Student: The target is pyridoxamine 5'-phosphate oxidase N-terminal domain-containing protein: MELAQAVDFARNHRRSVLTTIRRNGRPQLSNVLHVIGSDGRIRISLTADRAKYHNLVREPWAAIHVTREDFFAYAVVEAIASVTPVAADPHDETVEALVDYYRAANGEHPDWDDYRRAMVADRRALALLTPTHAYGML

The starting minibinder is: SSKAAKALVADIDANASELSDQEAGAKLFDSADHHPDDMPEVLAGLEEVAANANPANRKKVEKWIEILKILIENHGKDDRGPV

Computed backbone of the complex, before any changes:
């Protein structure tokens, strides 16, 4: 499967299962709402207390599984993750990236100052997944 | 914030007839994940929307309320381990 085809499919289907690698080499899976930017990177918002955060910081290999609602089309996109520093200030680079993520996903937030404070309070970061390989059935 | 919670409730109320379960669920999932402290107000607001809605929209909003209750109950629990 062509990587660009799988990324385009994932762009139009924002619900995915994220796979990260546990210390013992077994997968850890969770539901996420991903955003794919114009650069083709997959963005996932997460807090620093989550297993997926710890797994990606330790082992940056990741994959998303994206399926069509009827189950009979899917793509797996394998990627290498880069995780931002944890949000520490409402105007730091991490929070700016989270603002951009939210705007792309949802449009304007009704209270950006509240959103920025929440990102710091939540100890939130952004995972940016650079696609490397794809497979599936489209 | 209460402003964000009210905005979400108003958006769902205004668009209930057109929103799919997947679209409404994504709005609630994203809000619960990023604004967990807003969720009691969102829940109360959606309960009022359902109470005032026509029968078709009431059925939809009641389903979305059940999704929200699941999200609230499980916030922060789903992937604390294994690492």
């Amino acid at each position: 499967m062509e990587l660009a085809q799988a990324v385009d499919f994932a762009r139009n289907h924002r619900r995915s299962v994220l796979t990260t690698i546990r210390r013992n080499g077994r997968p850890q899976l969770s539901n996420v709402l991903h955003v794919i930017g114009s650069d083709g990177r997959i963005r996932i918002s997460l807090t620093a207390d989550r297993a997926k955060y710890h797994n990606l910081v330790r082992e940056p290999w990741a994959a998303i599984h994206v399926t069509r609602e009827d189950f009979f089309a899917y793509a797996v996109v394998e990627a290498i993750a880069s995780v931002t520093p944890v949000a520490a200030d409402p105007h730091d680079e991490t929070v700016e990236a989270l603002v951009d993520y939210y705007r792309a996903a949802n449009g304007e937030h009704p209270d950006w100052d509240d959103y920025r404070r929440a990102m710091v309070a939540d100890r939130r970061a952004l995972a940016l997944l650079t696609p490397t390989h794809a497979y599936g059935m489209l | 914030s209460s402003k964000a919670a009210k905005a979400l409730v108003a958006d769902i109320d205004a668009n209930a007839s057109e929103l799919s379960d997947q679209e409404a669920g994504a709005k609630l999932f994203d809000s619960a994940d990023h604004h967990p402290d807003d969720m009691p107000e969102v829940l109360a607001g959606l309960e009022e929307v359902a109470a005032n809605a026509n029968p078709a929209n009431r059925k939809k909003v009641e389903k979305w309320i059940e999704i929200l209750k699941i999200l609230i109950e499980n916030h922060g629990k789903d992937d604390r381990g294994p690492v």

Tutor: All structures and binding changes discussed here are computed predictions, not laboratory measurements.

Student: Good or bad for predicted binding: Ser1→His + Asp79→Val?

Tutor: Very bad. Binder Ser1 hydrogen-bonds to target Asp111 and Asp114, while Asp79, in the binder's tail, forms salt bridges with target Arg50 and Lys52. Valine cannot pair with those charges, a plausible cost, but the variant has no reliable pose and either substitution could be responsible.

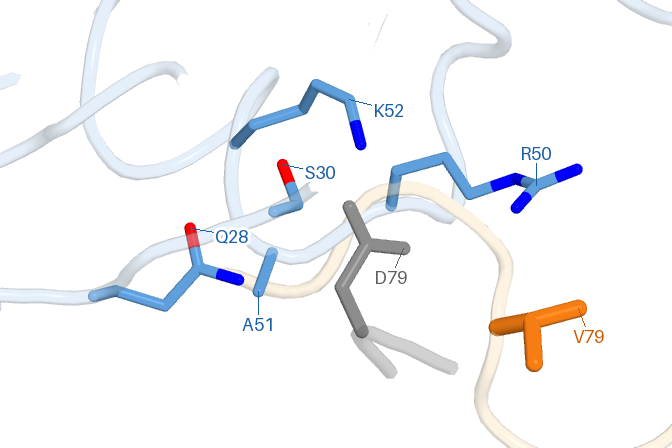
Asp79→Val is overlaid on the parent's pose near target Arg50, Ala51 and Lys52, with the old side chain gray, the new one orange and target residues blue. Throughout, dashed lines are the polar contacts of just the one model drawn; some don't hold up in repeat predictions, and the text doesn't count them.

Student: With Gly81→Val, is the binder expected to hold on any differently?

Tutor: Not really. Either residue at this tail position only grazes target Ala51, so the added bulk seems to find little use.

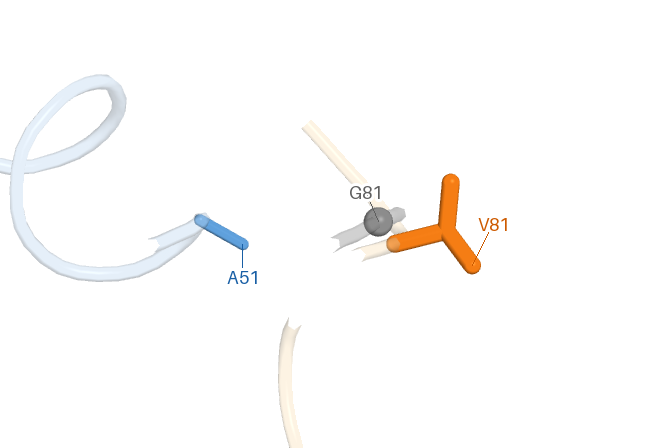
Gly81→Val is shown beside target Ala51.

Student: Does Val83→Trp reduce the modelled hold?

Tutor: No, it is about the same. The binder's last residue extends its packing from target Ala51 to Arg23 and His54 as well. Binder Arg80 and Pro82 each lose some packing, which may offset that gain.

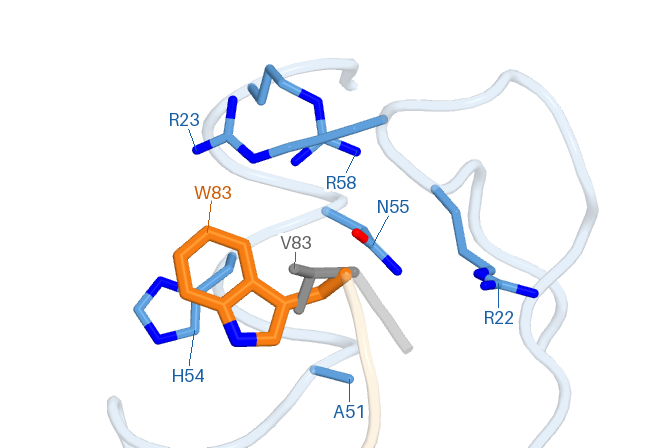
Val83→Trp is shown with target Arg23, Ala51 and His54.

Student: Does Ala7→Leu + Asp78→Asn outperform the parent sequence in predicted binding?

Tutor: No, it falls far short and cannot be placed confidently. Ala7, in the binder's first helix, rests against target Pro110, and binder Asp78 pairs with target Arg50. Leucine may crowd the first site, while asparagine removes the charge at the second.

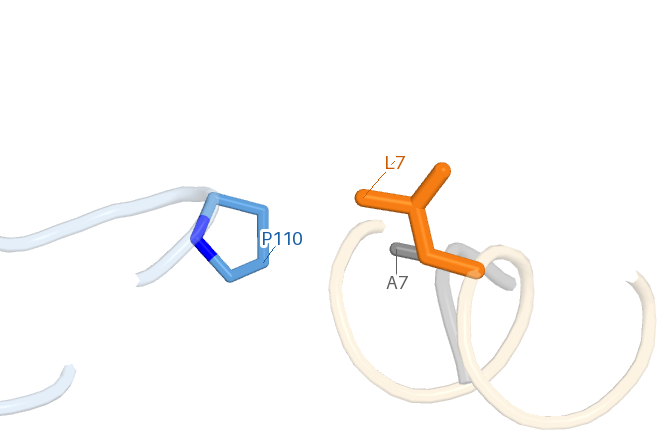
Ala7→Leu is shown beside target Pro110.

Student: Is Asp30→Ser favourable or unfavourable for computed binding?

Tutor: Neither. Asp30, in the binder's second helix, only brushes target Leu33, Tyr101 and Asn106. Serine gains a hydrogen bond to Asn106, but binder His34 loses one to target Ser45, and some tail packing goes too.

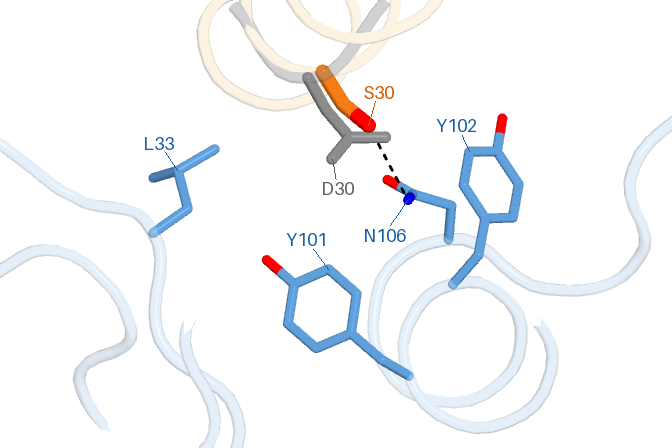
Asp30→Ser is shown among target Leu33, Tyr101, Tyr102 and Asn106.

Student: Does Lys3→Val + His34→Tyr lose or gain predicted affinity?

Tutor: It loses affinity. Binder Lys3 lies against target Pro110 and Asp111, hydrogen-bonding to the proline's backbone. Binder His34 hydrogen-bonds to target Ser45 amid Tyr115, Met119 and Arg124. Valine's side chain cannot hydrogen-bond and tyrosine may be too large, though no dependable pose confirms either explanation.

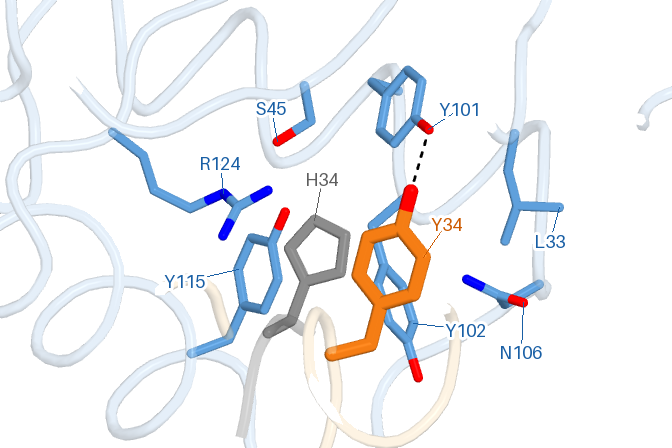
His34→Tyr is shown with target Ser45, Tyr115 and Arg124.

Student: Good or bad for modelled binding: Asp79→Gln + Val83→Leu?

Tutor: Very bad, with the binder's placement uncertain. Leucine keeps the hydrophobic character of the residue touching target Ala51, whereas glutamine removes the charge that pairs with target Arg50 and Lys52. That makes position 79 the likelier cause, without isolating it.

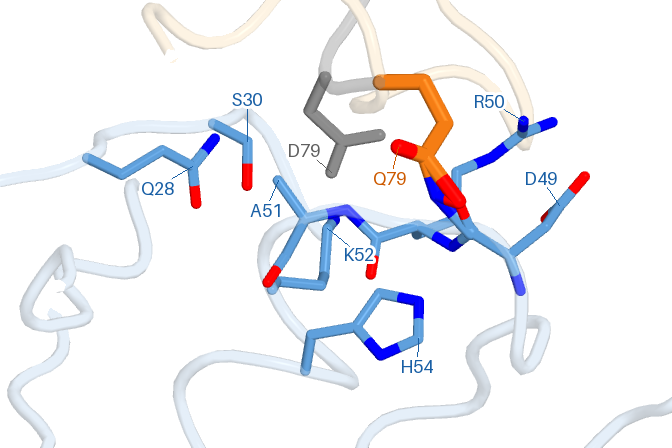
Asp79→Gln is shown near target Arg50, Ala51 and Lys52.

Student: Does Gly76→Ala change the expected hold?

Tutor: Yes, it weakens greatly, leaving no trustworthy pose. Binder Gly76 hardly meets target Arg50, so contacts do not explain this. Glycine allows backbone shapes that alanine disfavours, and the tail may need one to position its aspartates.

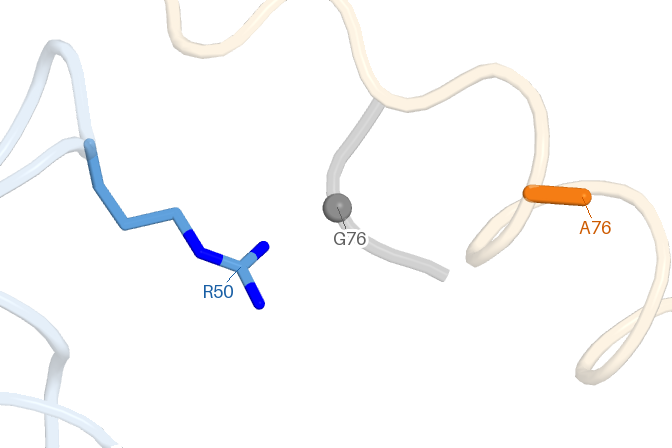
Gly76→Ala is overlaid on the parent's pose beside target Arg50.

Student: Does Gln22→Arg + Phe29→Tyr reduce the predicted hold?

Tutor: Yes, it does. In the binder's second helix, Gln22 lies against target Arg15 and hydrogen-bonds to Glu69, while Phe29 meets target Leu33. The new contacts are uncertain, but arginine could repel Arg15, and tyrosine's hydroxyl may suit a hydrophobic contact poorly.

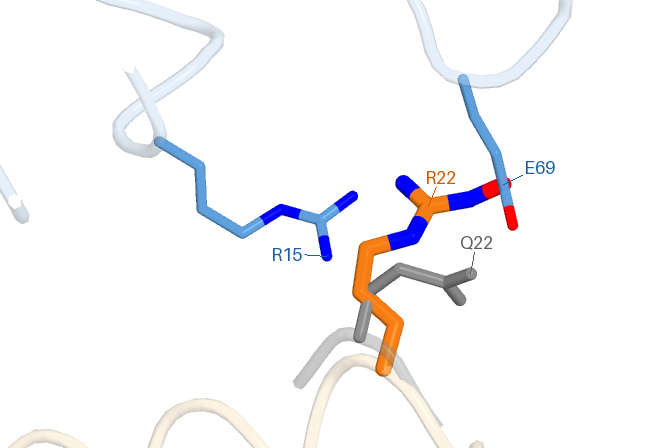
Gln22→Arg is shown with target Arg15 and Glu69.

Student: Does Gln22→Asp + His34→Asp outperform the parent sequence in computed binding?

Tutor: No, it does far worse and has no clear pose. Aspartate at binder position 22 could repel target Glu69, glutamine's former partner. At 34, it removes the ring that fits against target Tyr115, Met119 and Arg124.

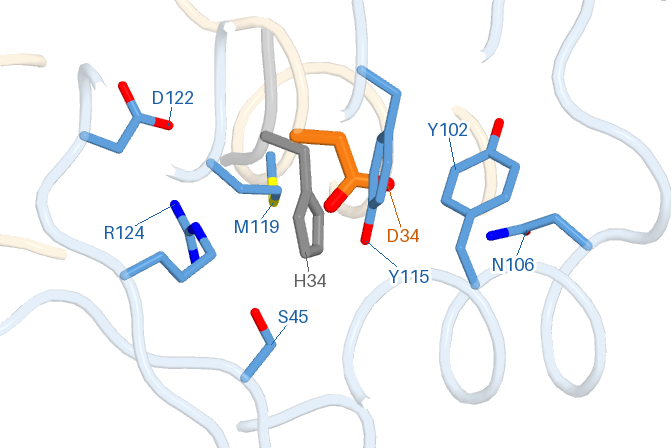
His34→Asp is overlaid on the parent's pose near target Ser45, Tyr115, Met119 and Arg124.

Student: Is Gln22→Asp + Asp33→Glu favourable or unfavourable for predicted binding?

Tutor: Unfavourable. Besides the possible repulsion at position 22, it lengthens binder Asp33, which forms salt bridges with target Arg50 and Arg124. The same charge at a different reach may fit less well, but the pose is too uncertain to tell.

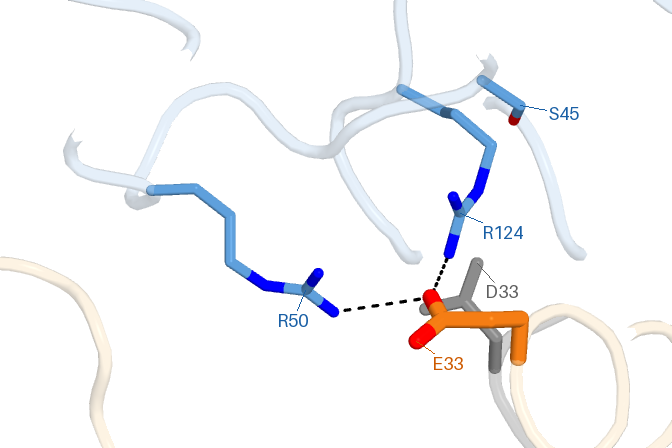
Asp33→Glu is shown with target Ser45, Arg50 and Arg124.

Student: Does Ala26→Lys + Arg80→Lys lose or gain modelled affinity?

Tutor: It loses a great deal. Binder Ala26 skims target Leu33, and binder Arg80 pairs with target Asp49. One lysine brings bulk and charge beside a hydrophobic residue, while the other may reproduce arginine's salt bridge poorly. Without a credible pose, both remain guesses.

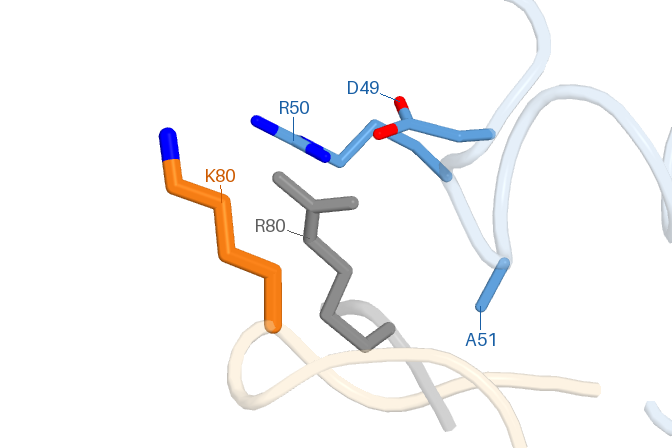
Arg80→Lys is shown near target Asp49, Arg50 and Ala51.

Student: Good or bad for predicted binding: Asp30→Phe + Pro82→Ala?

Tutor: Very good, and this variant replaces the start as the parent sequence. Where aspartate made only glancing contact, binder Phe30 nestles among target Leu33, Tyr101, Tyr102, Ala105 and Asn106, a largely hydrophobic patch that should suit an aromatic ring.

Binder Ala82 keeps proline's contact with target Gln28, gives up target Arg22 and gains a backbone hydrogen bond to target Asn55. Both substitutions may contribute, and the gain comes despite binder Asp79 losing its salt bridge to target Lys52.

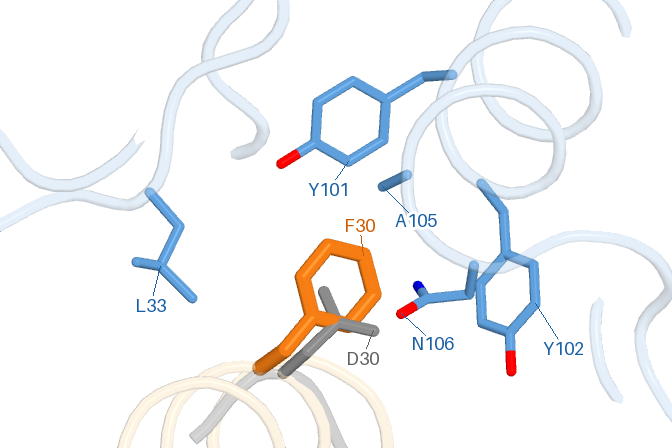
Asp30→Phe is shown among target Leu33, Tyr101, Tyr102, Ala105 and Asn106.

Student: With Asp38→Lys, is the binder expected to hold on any differently?

Tutor: Yes, it holds on better, and the substitution is kept. Asp38, in the binder's third helix, has no steady partner in the parent sequence. Lysine forms a salt bridge with target Asp114, apparently outweighing the loss of binder Lys3's hydrogen bond to target Pro110.

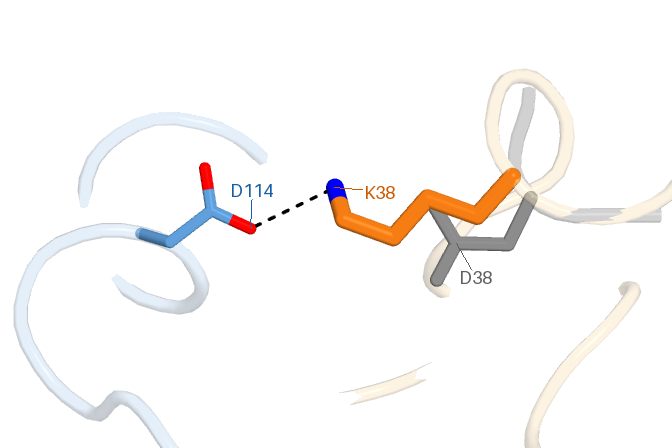
Asp38→Lys is shown beside target Asp114.

Student: Does Ala4→Phe + Ala26→Thr reduce the computed hold?

Tutor: No, it becomes firmer, and both join the parent sequence. Binder Phe4 lies against target His109 and Pro110, which alanine scarcely reached. Binder Thr26 keeps the packing against target Leu33 and adds a hydrogen bond to target Arg15, which now also bonds to binder Gln22. Their shares of the gain cannot be separated.

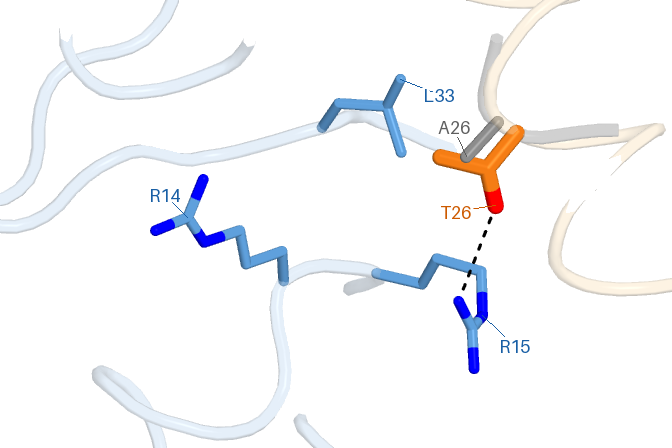
Ala26→Thr is shown with target Arg14, Arg15 and Leu33.

Student: Does Asp33→Glu + Lys38→Glu outperform the parent sequence in predicted binding?

Tutor: No, it underperforms. Binder Glu33 retains the salt bridge and backbone hydrogen bond to target Arg124. Binder Glu38, however, replaces a salt bridge to target Asp114 with neighbouring negative charges, the likelier source of the loss.

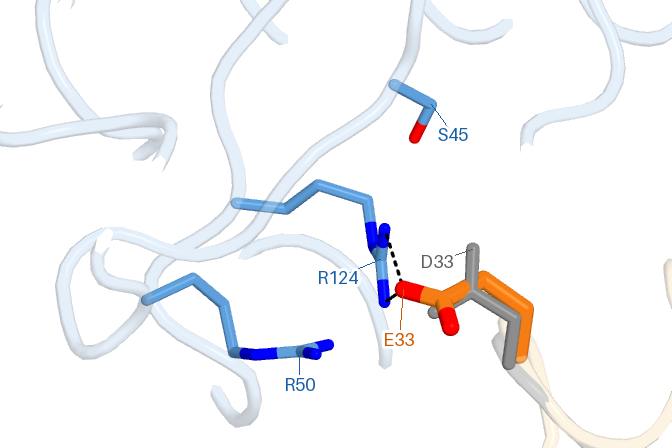
Asp33→Glu is shown near target Ser45, Arg50 and Arg124.

Student: Is Phe29→Ile + Phe30→Trp favourable or unfavourable for modelled binding?

Tutor: Strongly unfavourable. Binder Ile29 keeps target Leu33 but loses Asn31, and binder Trp30 reaches target Val35 but loses Tyr102 and Asn106. Binder Asp78 and Asp79 also lose their salt bridges to target Arg50, suggesting that the altered shapes disturb the wider fit.

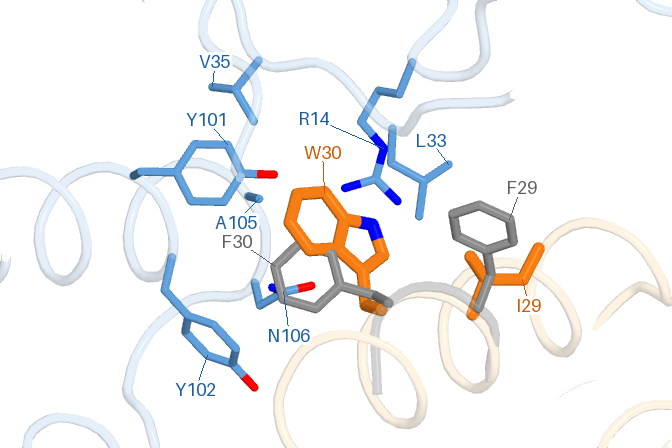
Phe29→Ile + Phe30→Trp is shown among target Leu33, Val35, Tyr101, Tyr102 and Ala105.

Student: Does Phe4→Met + Asp79→Arg lose or gain predicted affinity?

Tutor: It loses affinity. Binder Met4 touches target His109 but no longer Pro110. Binder Arg79 merely grazes target Ala51, giving up aspartate's salt bridge to target Arg50 and its hydrogen bonds to the Ala51 and Lys52 backbone. A positive charge probably suits that basic site poorly.

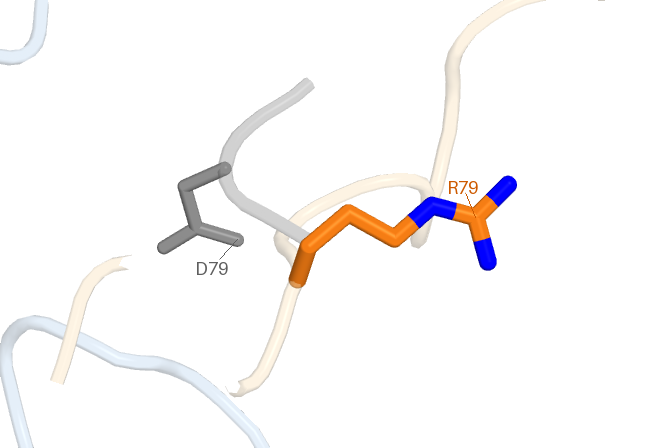
Asp79→Arg is shown with the parent binder overlaid on the variant's pose.

Student: Which design ranks best overall?

Tutor: The one carrying Ala4→Phe + Ala26→Thr + Asp30→Phe + Asp38→Lys + Pro82→Ala. Its interface is confidently modelled, and its predicted binding is far better than the start's: SSKFAKALVADIDANASELSDQEAGTKLFFSADHHPDKMPEVLAGLEEVAANANPANRKKVEKWIEILKILIENHGKDDRGAV

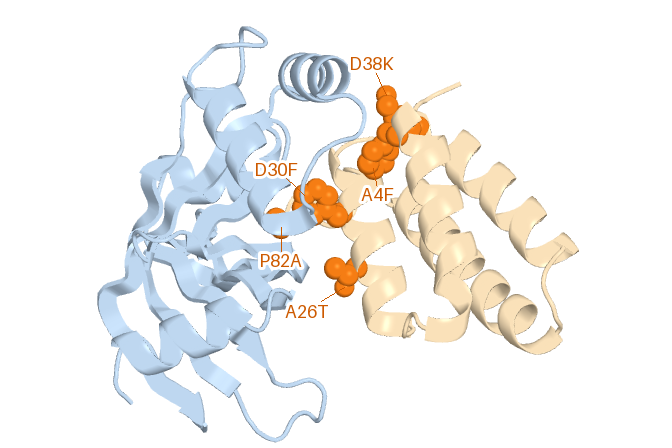
The final complex shows the target in pale blue and the binder in pale orange, with side chains that differ from the start as orange spheres.

Student: What does this target want from a binder?

Tutor: Along the binder's second helix, the predictions favour phenylalanines at 29 and 30 against the target patch around Leu33, and neutral hydrogen-bonding residues at 22 and 26 beside target Arg15. They also favour keeping binder Asp33 and His34 by target Arg124 and Ser45.

Elsewhere, they favour an aromatic ring at binder position 4 against target His109 and Pro110, and a positive charge at 38 facing target Asp114. The preferred tail has glycine at 76, aspartates at 78 and 79 for target Arg50, and alanine at 82.

Most of these preferences come from paired substitutions; only those at 38 and 76 are isolated. Extra bulk at 81 or 83 brings no predicted benefit. The predictions argue against replacing Gly76 or His34, neutralising or reversing the tail's acids, placing an acid at 38, or reshaping both phenylalanines at 29 and 30.